Engineer: The target is type III pantothenate kinase from unclassified Gammaproteobacteria.

Target sequence: MRRLLVDIGNTTVARAWMDEGLELLGTLSTGAGLLDSLPGPPGEVWVASVADAAHTGSLLDPLREAGIPVVEVRVPDHAGLLETRYHPAQLGVDRWLALLACRARGWYPAVVVDAGTATTIDLLDSEGVHQGGYILPGLEMMRSALLAGTAIRLREAPIACAGDALPVGTADAIHCGAIQAQVALIERLTASLAAGGRVVLGGGMASTIAAHLRCRWETMEHMVLQGLAVLAEGDEACAG

Starting minibinder: KLSLEDYQKFDKNFQRNIKRAEKNVEETANDPDATGEDLKEARDYLRDLRKGYRRFRRKYRRFLREEAKQ

Analyst: Every structure and outcome here is a computed prediction, not a laboratory measurement.

Engineer: In the binder's first helix, Arg16 forms a salt bridge with target Glu83, while Arg20 hydrogen-bonds to the target's Thr84 backbone and rests against Arg85. Any binding benefit from R16Y+R20Q?

Analyst: None, it's a predicted liability, and the design has no reliable placement on the target. Losing the salt bridge or the backbone bond could explain that. The starting design stays.

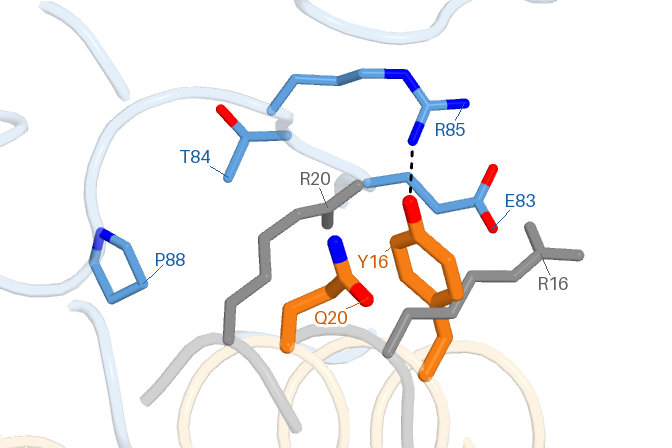
R16Y+R20Q near target Glu83, Thr84, Arg85 and Pro88, with old side chains gray, new ones orange and target residues blue. Only one of the repeated predictions is pictured each time, with dashes for its possible hydrogen bonds; the discussion ignores those that don't recur across predictions.

Engineer: Binder Leu2, in a loop, has no steady contact, and Gly52, in the second helix, grazes target Pro76 and Asp77. Does L2Y+G52M weaken the interaction?

Analyst: Yes, it is predicted to, and the binding position becomes uncertain. Methionine may not fit where glycine sits so near the target, though this pair doesn't isolate it.

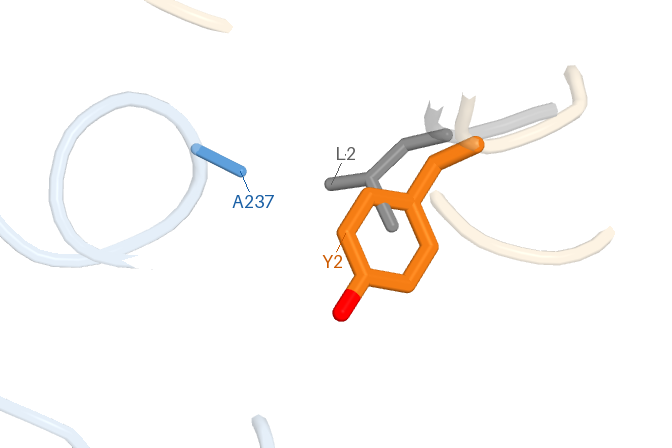
L2Y near target Ala237, with the variant laid onto the earlier design's pose.

Engineer: Binder Lys9 sits near the like-charged target Arg103. Binder Asn13 hydrogen-bonds to the target's Gly80 backbone and packs against Gly80 and Glu83. Is K9Q+N13Q the better binder?

Analyst: No, predicted worse, with no dependable pose. Removing a repulsion seems unlikely to hurt, so I suspect the longer glutamine at 13 misplaces the hydrogen-bonding amide.

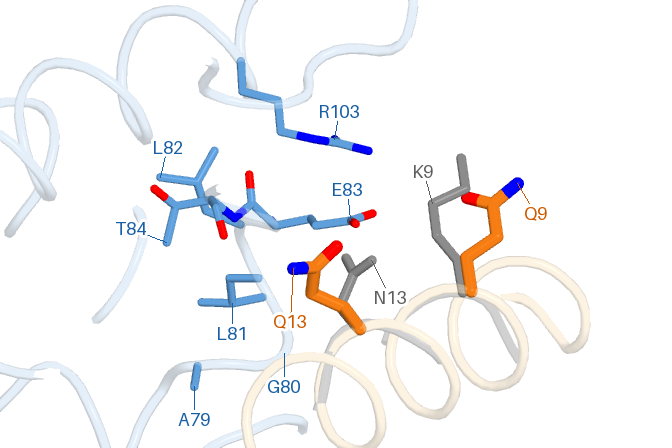
K9Q+N13Q laid onto the earlier pose, near target Ala79 to Thr84 and Arg103.

Engineer: Binder Phe10 lies against target Gly80 and Leu81, Ala21 brushes target Pro88, and Lys59 rests on target Glu236. Does F10Q+A21V+K59F enhance binding?

Analyst: No, it reduces predicted binding and leaves the placement unclear. Losing the ring at 10, crowding 21 or removing the charge at 59 could each contribute.

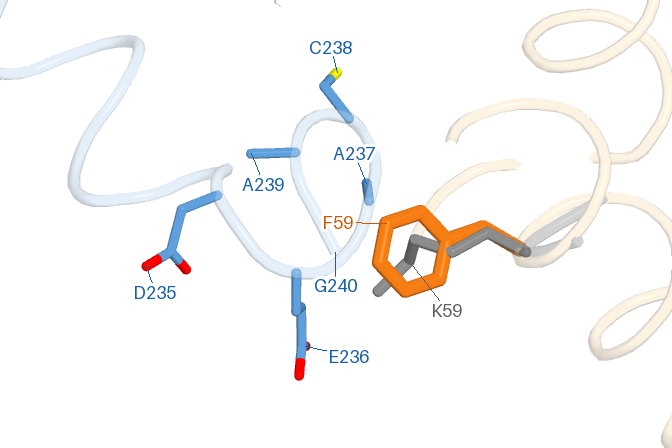
K59F laid onto the earlier pose, near target Asp235 to Gly240.

Engineer: Any benefit from A21R alone, at that light contact with target Pro88?

Analyst: None, the prediction worsens and no convincing pose emerges. A long, charged side chain probably has too little room beside this target loop.

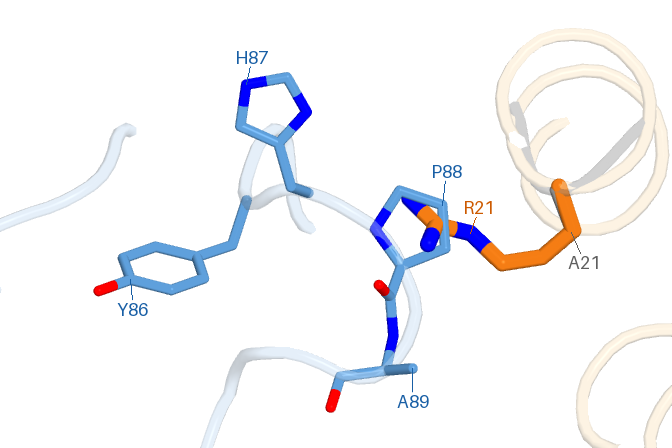
A21R laid onto the earlier pose, near target Tyr86, His87, Pro88 and Ala89.

Engineer: Does F10Y weaken the interaction, given that the binder's phenylalanine covers target Gly80 and Leu81?

Analyst: No, the predicted interaction tightens. Tyr10 keeps both contacts, and binder Asn17 gains a hydrogen bond to the target's Thr84 backbone. The new hydroxyl has no evident partner, so a subtle reseating of the helix may be responsible. This becomes the best design so far.

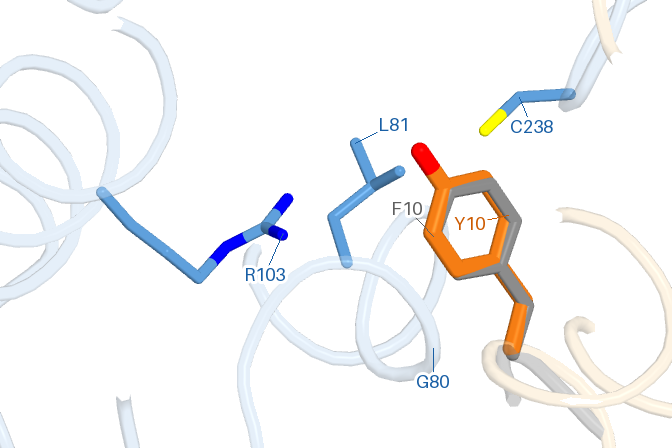
F10Y near target Gly80, Leu81, Arg103 and Cys238.

Engineer: Binder Lys9 still faces target Arg103, and binder Arg55 forms a salt bridge with target Asp77. Is K9Y+R55K the better binder?

Analyst: No, predicted far worse, with no trustworthy pose. Lysine keeps the charge at 55 but lacks arginine's reach and forked tip, so the bridge may suffer. The bulky tyrosine at 9 could also be responsible.

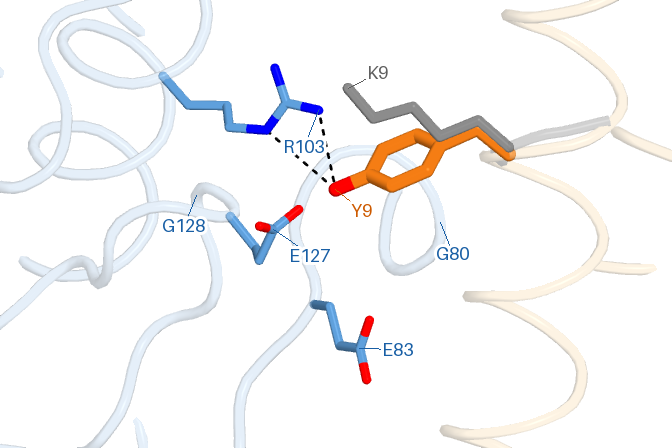
K9Y near target Gly80, Glu83, Arg103, Glu127 and Gly128.

Engineer: Does Y10L, replacing the ring over target Gly80 and Leu81, enhance binding?

Analyst: No, predicted binding drops sharply and the binder finds no settled position. Hydrophobicity alone seems insufficient. Glycine leaves the target's backbone exposed, and a flat ring probably covers it better than branched leucine.

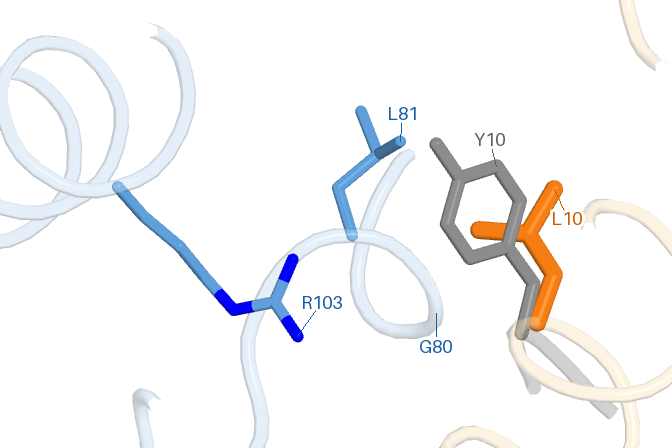
Y10L near target Gly80, Leu81 and Arg103.

Engineer: Binder Asn17 hydrogen-bonds to the target backbone at Ala79, Leu82 and Thr84. Binder Lys23 has no steady contact, and Lys59 now bonds to the target's Glu236 backbone and touches Ala237. Any benefit from N17V+K23E+K59R?

Analyst: No predicted benefit, no harm. Val17 loses those bonds and only grazes Ala79, while Glu23 stays out of contact. Arg59 keeps the lysine's contacts and adds target Asp235, which may offset the loss. The F10Y design stays.

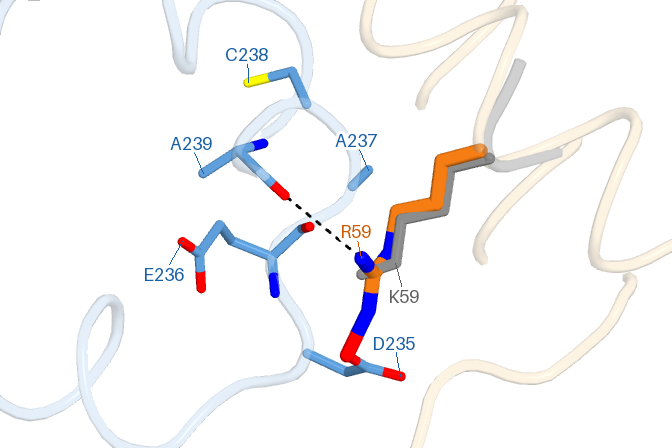
K59R near target Asp235 to Ala239.

Engineer: Binder Asn13 rests on target Gly80 and hydrogen-bonds to its backbone. Does N13L weaken the interaction?

Analyst: Yes, the predicted weakening is large, and the pose becomes unreliable. Leucine is similar in size but its side chain cannot hydrogen-bond, which suggests that bond is an anchor.

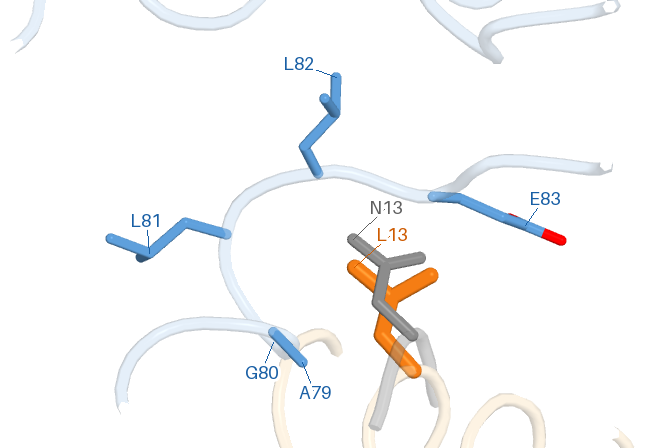
N13L near target Ala79 to Glu83.

Engineer: Besides Lys9 near target Arg103, the binder has Phe14 against target Ala79 and Gly80, and Arg62 with no steady contact. Is K9P+F14E+R62V the better binder?

Analyst: No, predicted far worse, without a credible placement. Proline can disrupt the first helix, and glutamate replaces a packing ring with a charge. Either might be enough.

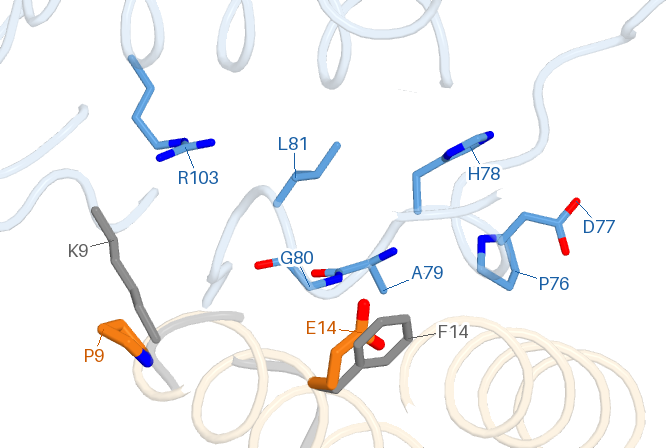
K9P+F14E laid onto the earlier pose, near target Pro76 to Leu81 and Arg103.

Engineer: Binder Asn13 bonds to target Gly80, while binder Asn24 hydrogen-bonds to target His87 and packs against it and Pro88. Does N13D+N24A enhance binding?

Analyst: No, it greatly reduces predicted binding, and the pose is uncertain. Aspartate has asparagine's shape but cannot donate a hydrogen bond to a backbone carbonyl. That fits the other results at 13, though alanine at 24 also gives up polar and packing capacity.

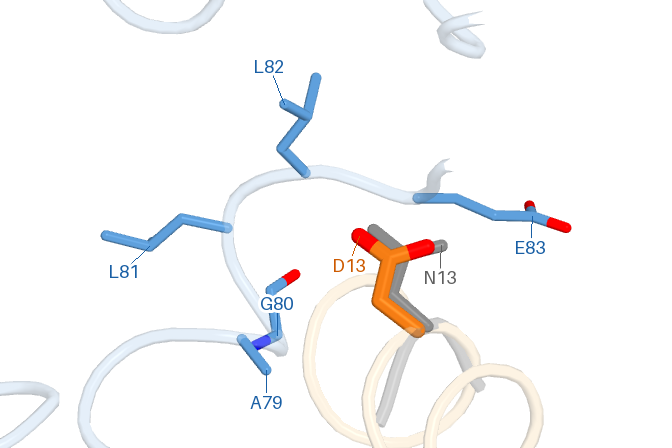
N13D laid onto the earlier pose, near target Ala79 to Glu83.

Engineer: Any benefit from N17Q, where the binder's asparagine bonds to the target backbone at Ala79, Leu82 and Thr84?

Analyst: Yes, a predicted benefit. Gln17 keeps the Ala79 and Leu82 bonds, gives up Thr84 and packs against Ala79. The extra methylene may improve the fit. Since the design with valine held its ground, packing could matter here alongside hydrogen bonding. N17Q joins F10Y in the best design so far.

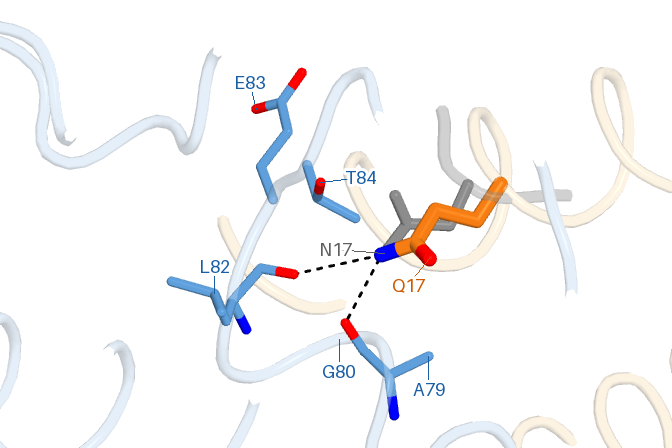
N17Q near target Ala79, Gly80, Leu82, Glu83 and Thr84.

Engineer: Binder Leu2 still has no steady contact. Does L2Y alone weaken the interaction?

Analyst: No, the predicted interaction is essentially unaffected, so the change isn't kept. Tyr2 reaches target Gly234, but that peripheral contact apparently adds little. This points to G52M as the trouble in the earlier pair, although the background differs.

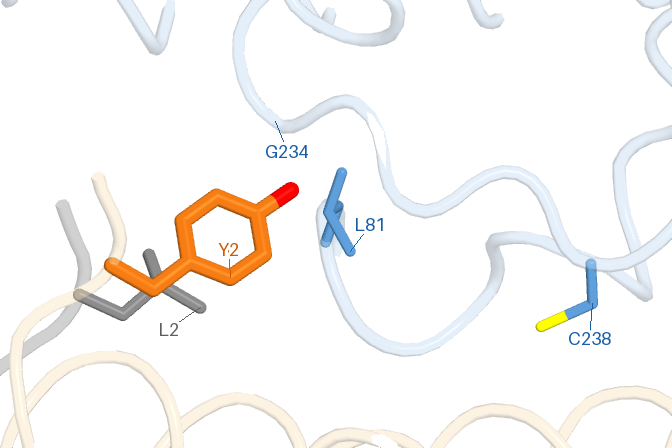
L2Y near target Leu81, Gly234 and Cys238.

Engineer: Take L2Y+A21S+N24Y. Binder Leu2 is free, Ala21 brushes target Pro88, and Asn24 packs against that proline. Is this the better binder?

Analyst: Yes, predicted better, and all three changes carry forward. Ser21 packs against Pro88, while Tyr24 lies against target His87 and Pro88 and hydrogen-bonds to Gln90. Tyr2 only skims target Leu81 and Gly234. Elsewhere, binder Gln17 swaps its Ala79 bond for Thr84, Arg20 loses its Thr84 bond, and Arg55 regains the bridge to target Asp77. With L2Y neutral alone, the gain likely comes from 21, 24 or both. Serine is small enough for a tight spot, and aromatic rings pack well against proline.

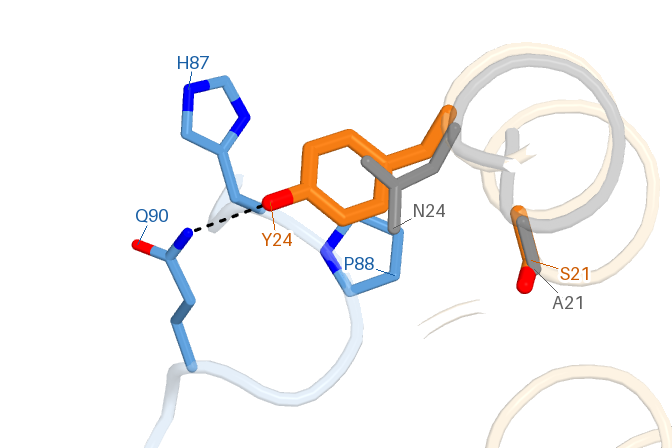
A21S+N24Y near target His87, Pro88 and Gln90.

Engineer: Neither Tyr7 nor Lys23 of the binder steadily touches the target. Does Y7R+K23E enhance binding?

Analyst: No, predicted binding is about the same, and neither change is kept. Both positions stay out of contact, which probably explains it. Binder Arg20 gains a hydrogen bond to target His87 but loses its packing against Arg85 and its bond to the Tyr86 backbone.

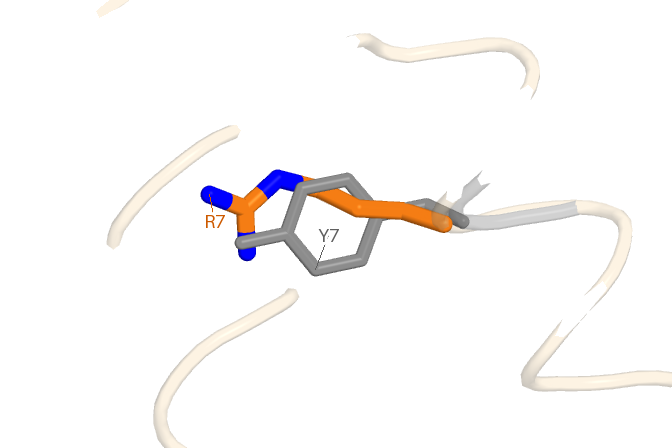
Y7R, with no target residue close enough to be drawn.

Engineer: Binder Lys9 remains near target Arg103, and Phe14 packs against target His78, Ala79 and Gly80. Any benefit from K9E+F14W?

Analyst: Yes, a predicted benefit, and both are kept. Glu9 turns a repulsion into a salt bridge with Arg103, and the larger ring of Trp14 extends the packing to target Asp77. Either or both could account for the gain, which comes despite binder Arg20 losing bonds to the target's Arg85 and Tyr86 backbone.

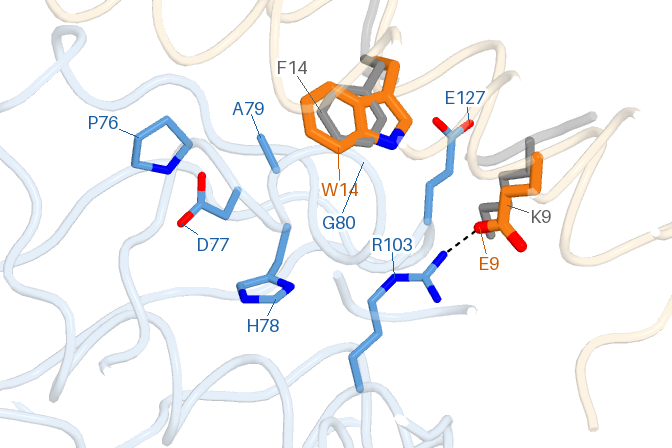
K9E+F14W near target Pro76 to Gly80, Arg103 and Glu127.

Engineer: Which design is best overall?

Analyst: That one, carrying L2Y+K9E+F10Y+F14W+N17Q+A21S+N24Y. It is predicted to bind far better than the start, with a confidently modelled interface.

Final sequence: KYSLEDYQEYDKNWQRQIKRSEKYVEETANDPDATGEDLKEARDYLRDLRKGYRRFRRKYRRFLREEAKQ

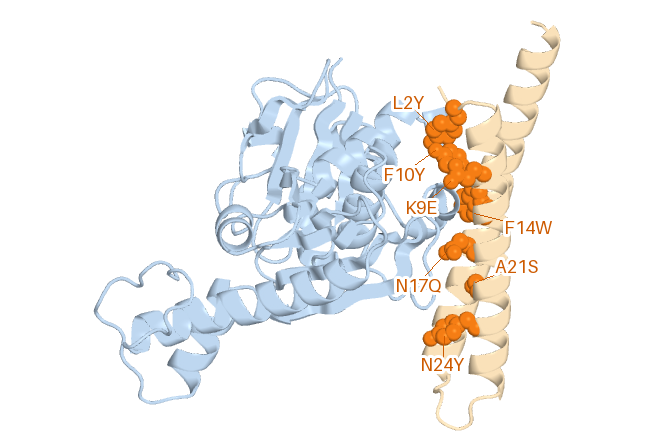
The whole final complex, target pale blue and binder pale orange, with side chains that differ from the start as orange spheres.

Engineer: What does this target want from a binder?

Analyst: The predictions favor aromatic rings at binder positions 10 and 14, covering the target from Asp77 to Leu81, with Asn13 and Gln17 hydrogen-bonding to the target backbone at Gly80 and Thr84. A small residue at 21 and tyrosine at 24 suit the target loop around Pro88, and Arg20 sits against target Thr84 and Arg85.

Complementary charges surround this core: binder Glu9 with target Arg103, Arg16 with Glu83, Asp48 with Arg74 and Arg55 with Asp77. Binder Tyr45 and Leu49 cover target Pro76, though changes to them and to Asp48 are untested. Binder positions 2, 7 and 23 appear tolerant.

The predictions most clearly disfavor leucine at binder positions 10 or 13 and arginine at 21. On weaker evidence from combined changes, they also argue against other replacements for Asn13, proline in the first helix, a charge at 14, bulk at 52 and replacing the arginines at 16, 20 and 55.